# Stepwise mutation of a 63-residue minibinder against an HxlR-family transcriptional regulator

A single tryptophan stands out in the target surface examined here, beside a lysine at the start of a helix that soon turns greasy. The target is a bacterial DNA-binding transcriptional regulator of the HxlR family, and the binder is a small helical protein.

Target sequence: MFPRSSPTPLPQPVPAGELAACPASDTFRRVGDKWSMLLVILLGTRPYRFNALHRSIEGISQRMLTRTLRTLETDGLVHREVFPTVPPSVEYSLTPLGRTLLEPLSALADWAVRHDDEIRAARAHAAEAGRAAGNGPGEHPPRTRALPSRTHRPEVTP

Starting binder sequence: PSPEERIRAAVTGAILAGLTGDPTLHRVMARVLREASPEDQRRMRERLRDYVDDPDEFIRRFR

Structure prediction before any mutation:
Amino acid sequence: MFPRSSPTPLPQPVPAGELAACPASDTFRRVGDKWSMLLVILLGTRPYRFNALHRSIEGISQRMLTRTLRTLETDGLVHREVFPTVPPSVEYSLTPLGRTLLEPLSALADWAVRHDDEIRAARAHAAEAGRAAGNGPGEHPPRTRALPSRTHRPEVTP
Amino acid sequence: PSPEERIRAAVTGAILAGLTGDPTLHRVMARVLREASPEDQRRMRERLRDYVDDPDEFIRRFR
Repeated sequence: MFPRSSPTPLPQPVPAGELAACPASDTFRRVGDKWSMLLVILLGTRPYRFNALHRSIEGISQRMLTRTLRTLETDGLVHREVFPTVPPSVEYSLTPLGRTLLEPLSALADWAVRHDDEIRAARAHAAEAGRAAGNGPGEHPPRTRALPSRTHRPEVTP
Repeated sequence: PSPEERIRAAVTGAILAGLTGDPTLHRVMARVLREASPEDQRRMRERLRDYVDDPDEFIRRFR
């Protein structure tokens, strides 16, 4: 497991063969899984009962929801609580570890929005290069304005 | 969860729904936004200003 208490220096590089076997690699796969990420986000807003989750997530089957919650519970990201009601009621919530996932997810969303113009410019450039590669005439046509240095004003009124 | 954590999760989910266009996440976030208290809705709008130029328009897309 990669240490988190040392934000300044990067940890020692993981050997390439060990990266996929690292427990952090499994956690990263959960974030990339559609249902797992959706559940982490939803449970980050409040605890939910199973049927409330199922109603909130259109298109997930009960079998898939059960499997996904079990996987998240096994990974230590979700807590399942049984209350002694009649009939017994079950509630799911994020563990303290699961809540820490909201920070990197938020940071990724921040990064993507903050760099949207640069990414779109890069995609437009690559698409032009792909077409021009078949023809070979000059370089790239001028692409105006969107500079990496934020010469765009953000918008806004005070 | 604390108010800060709730708002982070809700705003993150809404932004990811906008970025991905995933209709399932979109409908989930529509429910979250609709069920949020008036105070949480206000806080979400404030945070959304860091991401979009018109938070009210952005939120209306979740209808």

The tryptophan is W35 and its neighbor is K34; the same target helix continues through M37, L38, I41 and L42. A second target helix, from R99 to V113, supplies L102, E103, L105, S106, A109 and A112. In the starting model, helix 1 of the binder lay along this second helix, with R8 on L102 and S106 and L19 on A112 and V113. Binder helix 2 covered the first, with V28 on L38, L42 and I57, while D22, in the loop between, formed a salt bridge with K34.

All structures here are computed, and each effect is read from a prediction model's scoring of the interface, with no experimental confirmation. Each trial was compared with the template, meaning the best design so far.

## 1. Trial 1: T24E+V32Q

Both mutations, T24E and V32Q, fell in binder helix 2. Together they are expected to reduce affinity greatly, and the template was unchanged. T24 had rested on L38 of the target, and V32 had only grazed L42, T45 and Y48. The model could not place the double mutant reliably, so its new contacts cannot be read. One possible reason is that both mutations put polar groups near a largely hydrophobic patch.

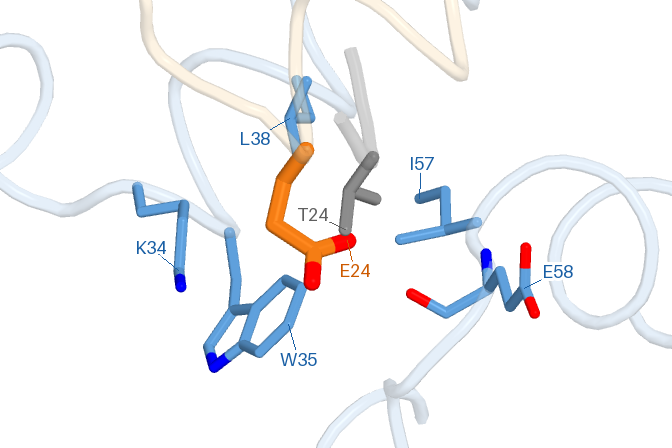
Close-up of T24E, with the old side chain in gray, the new one in orange and target residues K34, W35, L38, I57 and E58 in blue. Throughout, dashed lines are the polar contacts of just the one model drawn; the text goes by what most predictions agree on, which may be fewer bonds.

## 2. Trial 2: L19V+V28F

L19V shortened a side chain in helix 1, and V28F enlarged one in helix 2. The pair is expected to reduce affinity by a wide margin, so the template stayed. Before the change, L19 packed against A112 and V113, and V28 against L38, L42 and I57. No trustworthy placement emerged for the mutant. Phenylalanine may be too bulky for the space valine filled, but the trial does not separate the two mutations.

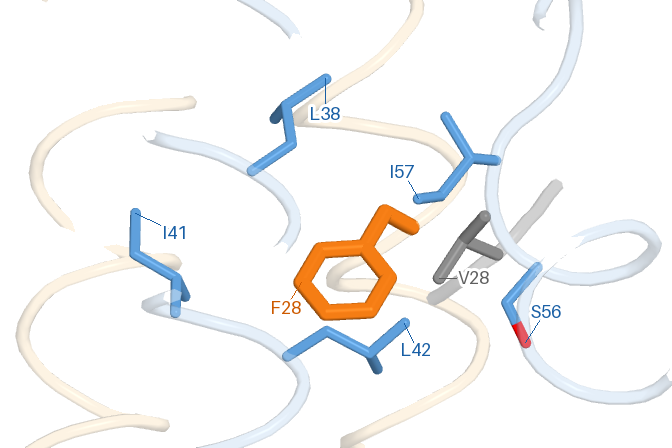
Close-up of V28F near target residues L38, I41, L42, S56 and I57.

## 3. Trial 3: L16F+D22N

Here L16F altered helix 1 and D22N altered the loop that follows it. This combination is expected to reduce affinity, plainly though not drastically, and was not carried forward. L16 had packed on A109, and D22 had held K34 through a salt bridge. Asparagine has no negative charge with which to keep that bridge, a likely cost. The mutant's position was again too uncertain to show what replaced these contacts.

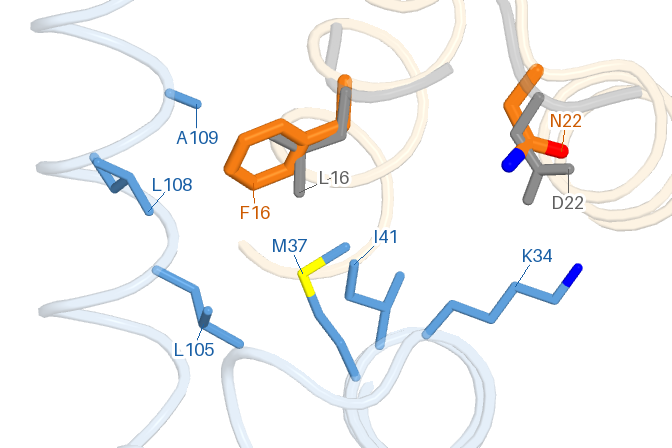
Close-up of L16F and D22N with target residues K34, M37, I41, L105, L108 and A109.

## 4. Trial 4: R8H

R8H was a single mutation in helix 1. It is expected to enhance affinity, and the design carrying H8 became the template. R8 had lain against L102 and S106; H8 instead packed on E103 and formed a hydrogen bond with it. A polar histidine probably suits this acidic neighbor. Nearby, E5 of the binder gained contact with R99, whereas I15 lost A109 and V28 lost L38, so the improvement came despite some lost hydrophobic packing.

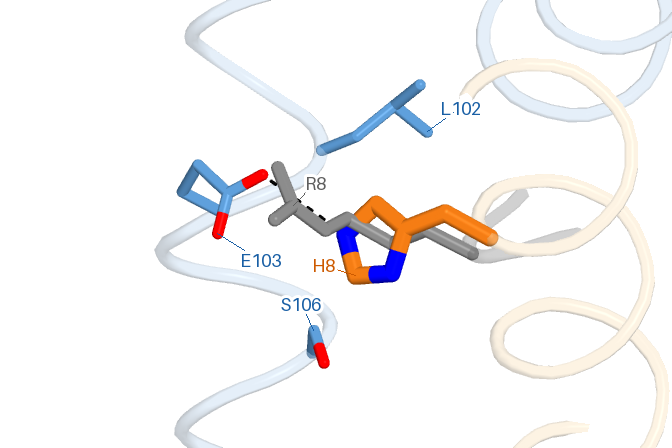
Close-up of R8H beside target residues L102, E103 and S106.

## 5. Trial 5: G18D

G18D placed an acid near the end of helix 1. Affinity is expected to stay about the same, and the template kept G18. Neither the glycine nor the aspartate held a steady contact with the target, which fits the flat result. The binder did shift in the model: I15 regained A109, while Y51 lost a hydrogen bond to D110.

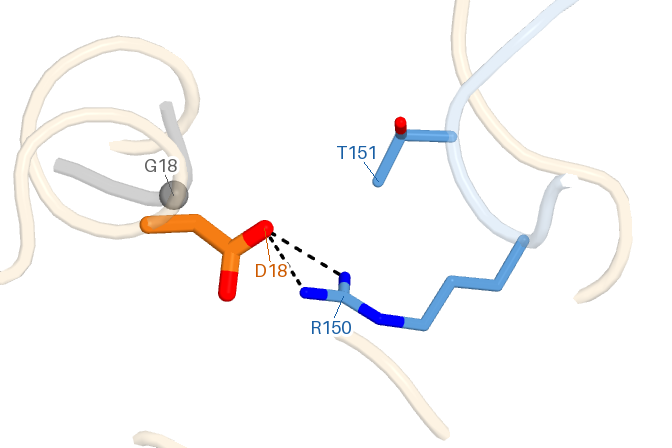
Close-up of G18D with target residues R150 and T151.

## 6. Trial 6: G18D+L19V

G18D was tried again, now joined by its neighbor L19V. The pair is expected to enhance affinity, and both mutations entered the template. D18 now formed a salt bridge with R143, a pairing of opposite charges that may have helped. V19 kept A112 but gave up the A109 and V113 contacts of L19. I15 packed on A109 and Y51 lost its hydrogen bond to D110, just as with G18D alone. Since G18D alone had made little difference, L19V seems to matter, either by itself or through the pairing.

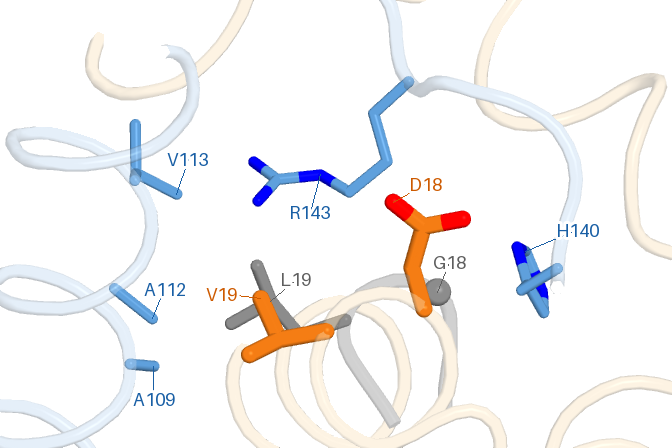
Close-up of G18D and L19V with target residues A109, A112, V113, H140 and R143.

## 7. Trial 7: E5D+A10E

E5D shortened an acid in helix 1, and A10E introduced one a little further along. Together they are expected to reduce affinity, and the template was retained. D5 still packed on R99, as E5 had. E10 packed on T45, which A10 had only brushed. The contacts therefore show no clear loss, and the trial leaves open which mutation was responsible.

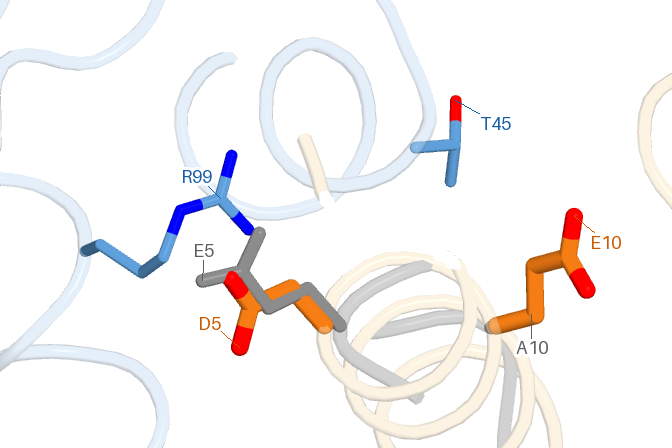
Close-up of E5D and A10E with target residues T45 and R99.

## 8. Trial 8: V32D

V32D exchanged a hydrophobic residue of helix 2 for an acid. The mutation is expected to reduce affinity severely, so V32 remained in the template. V32 made only light contact with L42, T45 and Y48, yet D32 packed on T45 and formed a salt bridge with R46. That apparent gain came with a shifted pose and the loss of the bridge between D18 and R143. A charge is probably poorly tolerated where valine sat near L42.

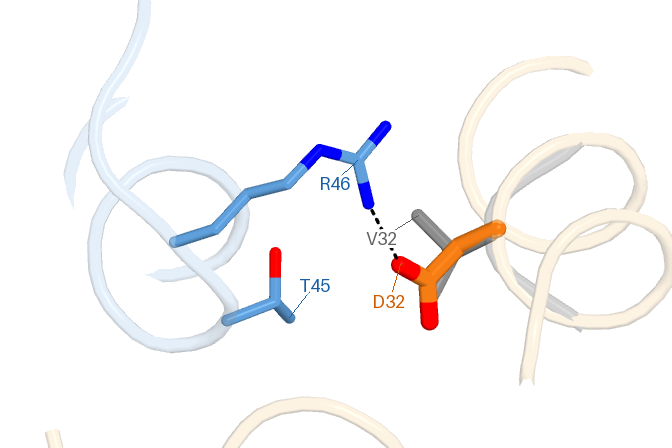
Close-up of V32D near target residues T45 and R46, with the old binder laid onto the new pose.

## 9. Trial 9: A10E+E57L

A10E returned, this time with E57L in helix 4. The combination is expected to reduce affinity, and neither mutation was kept. E10 again packed on T45, while position 57 had no steady target contact before or after. Elsewhere E5 gained a salt bridge with R99, but A9 lost L102, D18 lost R143 and R27 lost its packing on E58. These losses, in a shifted pose, may outweigh the gain. A10E is the common element with trial 7, though it was not isolated in either.

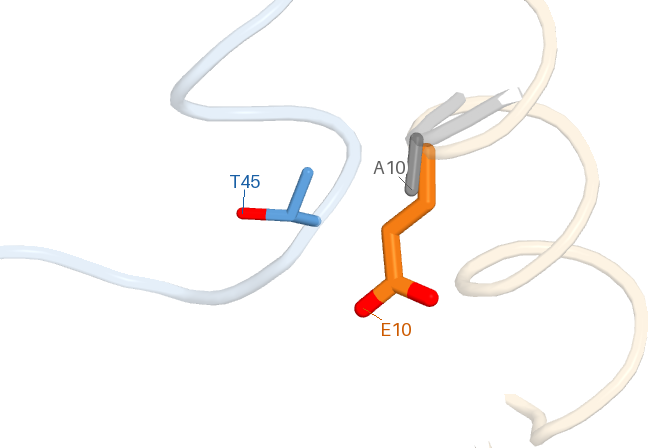
Close-up of A10E beside target residue T45.

## 10. Trial 10: V19A+T24E

V19A trimmed helix 1, and T24E put an acid at the start of helix 2. The pair is expected to reduce affinity greatly, leaving the template as it was. T24 had packed on K34 and hydrogen-bonded to it; E24 packed on K34 and W35 and made a salt bridge with K34. A19, however, scarcely reached A112, as expected of a smaller side chain. The bridge from D18 to R143 and the packing of R27 on E58 also disappeared. An attractive charge pair at K34 was evidently not enough to offset the rest.

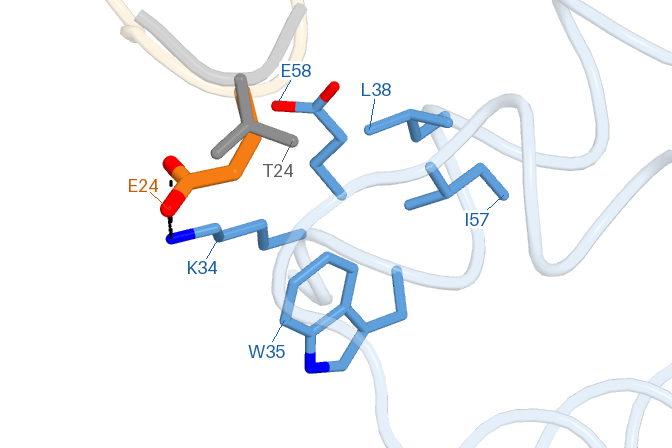
Close-up of T24E with target residues K34, W35, L38, I57 and E58.

## 11. Trial 11: L25M+V52Y

L25M changed a hydrophobic residue in helix 2, and V52Y put an aromatic one in a loop. Together they are expected to enhance affinity, and both were carried forward into the template. L25 had packed on L38 and I41; M25 packed on M37 and L38, while M29 picked up I41. Y52 reached V113, where V52 had touched nothing steadily. The larger aromatic side chain plausibly added hydrophobic contact. D22 also gained a salt bridge with K34, although D18 lost its bridge to R143 and R27 its packing on E58. The two mutations were not tested apart.

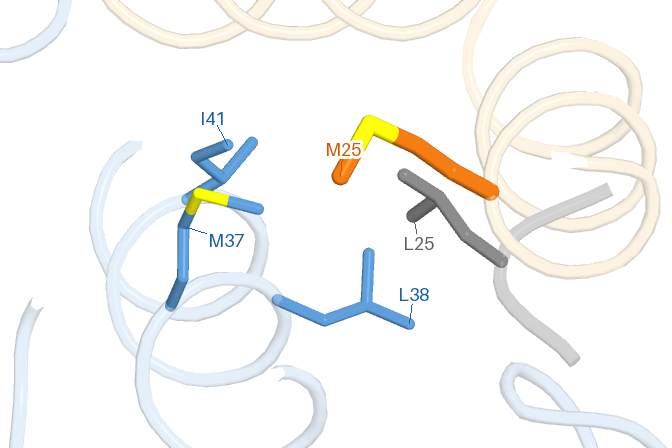
Close-up of L25M with target residues M37, L38 and I41.

## 12. Trial 12: V28L+R61K

V28L lengthened a hydrophobic side chain in helix 2, and R61K swapped one basic residue for another in helix 4. No real change in affinity is expected, and the template was left alone. L28 kept L38 and L42 but touched S56 in place of I57. K61 lost the faint contact R61 had with R150. T24 also lost W35, and M29 lost I41. Both swaps preserved chemical character, which may be why so little changed.

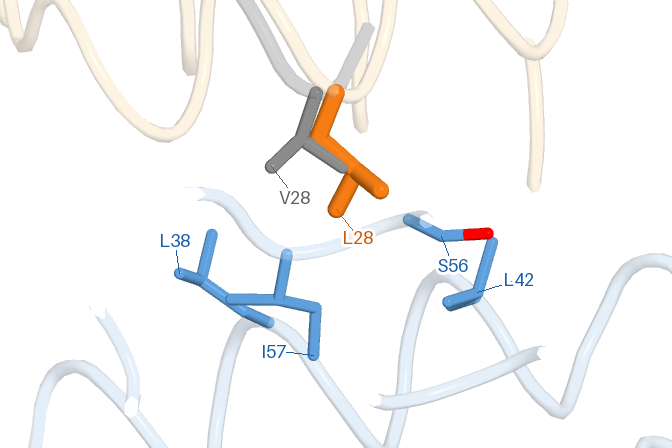
Close-up of V28L with target residues L38, L42, S56 and I57.

## 13. Trial 13: A10R+D22E

A10R brought a positive charge to helix 1, and D22E lengthened the acid in the loop. This pair is expected to reduce affinity, so the template did not change. E22 preserved the salt bridge with K34 and packed on it as well, while R10 touched T45 no more firmly than A10 had. E5 lost R99 and M29 lost I41. The loss at R99 may have contributed, but the contacts do not settle which mutation did the harm.

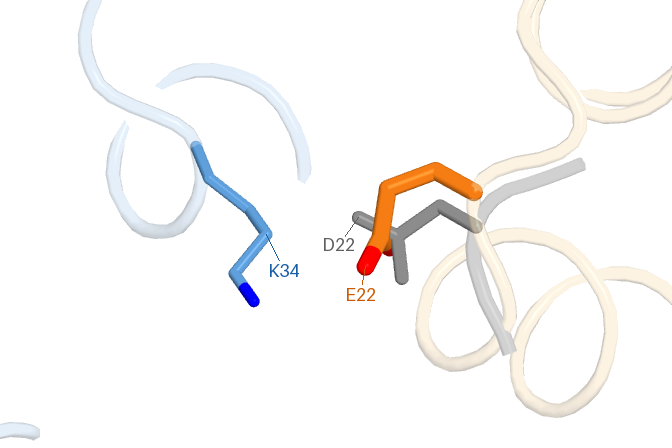
Close-up of D22E beside target residue K34.

## 14. Trial 14: G13F+I15Y

G13F and I15Y each placed a large aromatic residue in helix 1. The double mutant is expected to reduce affinity very strongly, and the template was kept. G13 had merely skimmed I41, and I15 had packed on A109. With both aromatics present, the model gave no dependable placement of the binder. Crowding is a reasonable suspicion, particularly where glycine had no side chain at all.

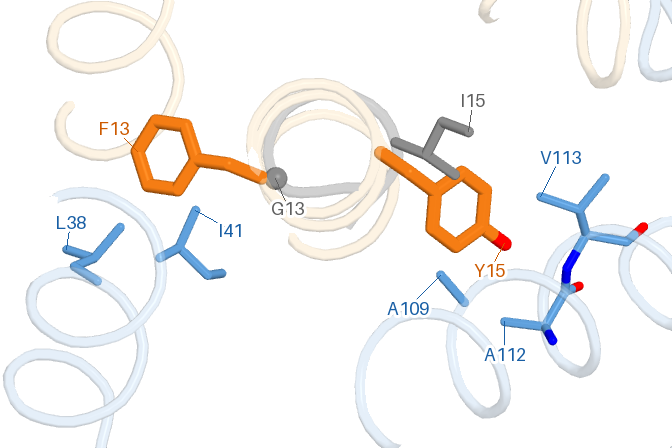
Close-up of G13F and I15Y with target residues L38, I41, A109, A112 and V113.

## 15. Trial 15: R6Y+R27L

R6Y and R27L removed an arginine from each of the first two helices. The pair is expected to reduce affinity by a large amount, and both arginines stayed in the template. Y6 still packed on T45, as R6 had. R27, by contrast, had formed a salt bridge with E58 that an uncharged leucine cannot make, and L27 hardly met that residue. L16 also lost L105, and M29 lost I41.

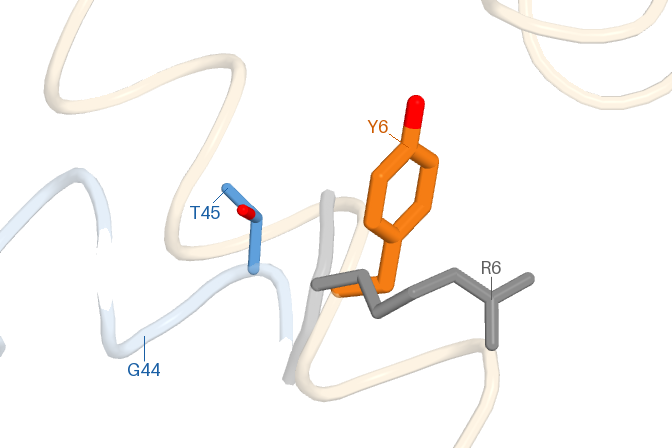
Close-up of R6Y with target residues G44 and T45.

## 16. Trial 16: R6L

R6L tested position 6 on its own. It is expected to reduce affinity, though less severely than the previous pair, and R6 stayed in the template. Leucine packed on T45 just as arginine had, so the contacts offer no explanation. The loss of a positive charge is the obvious chemical difference, but no target partner for that charge was seen.

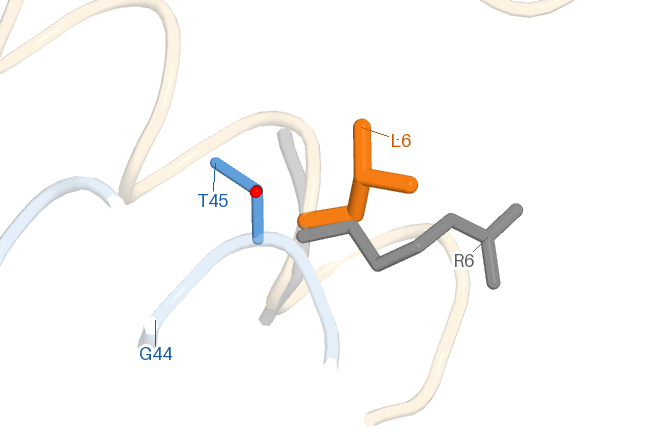
Close-up of R6L with target residues G44 and T45.

## 17. Trial 17: A10Q

A10Q put a longer, uncharged polar residue at position 10. Affinity is expected to remain about the same, and the template kept A10. Q10 packed on T45, where alanine had made only slight contact, while M29 lost I41. A polar but neutral side chain seems acceptable beside threonine, without bringing a clear benefit.

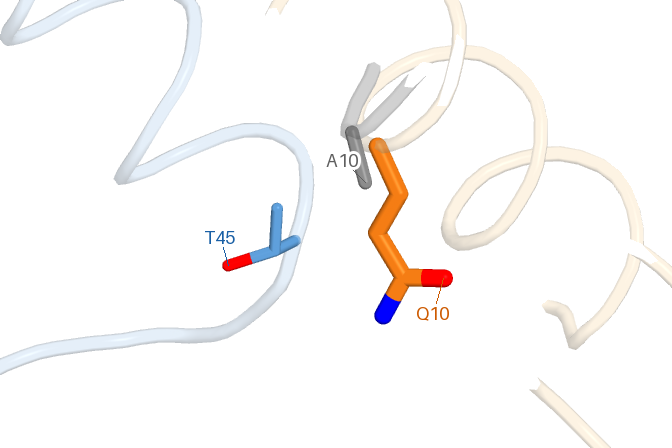
Close-up of A10Q beside target residue T45.

## The final design

The best design was the template set in trial 11, which differs from the start by R8H, G18D, L19V, L25M and V52Y. Its affinity is expected to be greatly enhanced over the starting binder.

Final binder sequence: PSPEERIHAAVTGAILADVTGDPTMHRVMARVLREASPEDQRRMRERLRDYYDDPDEFIRRFR

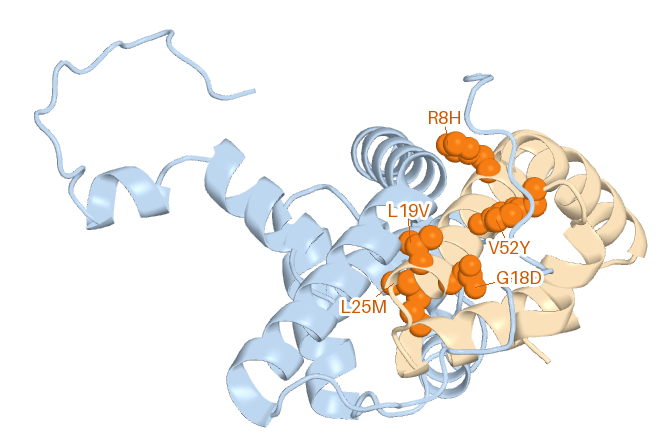
The whole final complex, with the target in pale blue, the binder in pale orange and the side chains that differ from the start as orange spheres.

## What this target wants from a binder

The predictions favor a binder whose first helix is polar where it meets charge and compact where it meets alanine. At position 8, histidine beside E103 was preferred to arginine, the clearest single gain. An acid at position 5 can face R99. Valine at 19 suited A112 when paired with D18, but alanine there came with a heavy predicted loss in a combined trial. D18 alone added nothing clear, and its bridge to R143 was absent from the final model.

Position 6 favors arginine, since leucine alone was worse, for reasons the contacts do not reveal. Position 10 accepts alanine or glutamine; every charged residue tried there accompanied a predicted loss, always alongside another mutation.

Facing K34, an acid at position 22 is sensible, while threonine at 24 is the safer choice, because glutamate featured in two heavily disfavored pairs. Helix 2 should offer hydrophobic side chains to the patch around L38: valine or leucine at 28, and methionine at 25, the latter favored only together with tyrosine at 52, which reaches V113. R27 is worth keeping opposite E58.

The firmest warning concerns position 32, where aspartate alone was strongly disfavored despite its salt bridge with R46. Large aromatics at 13, 15, 16 and 28 also deserve caution, although each was tested only in company.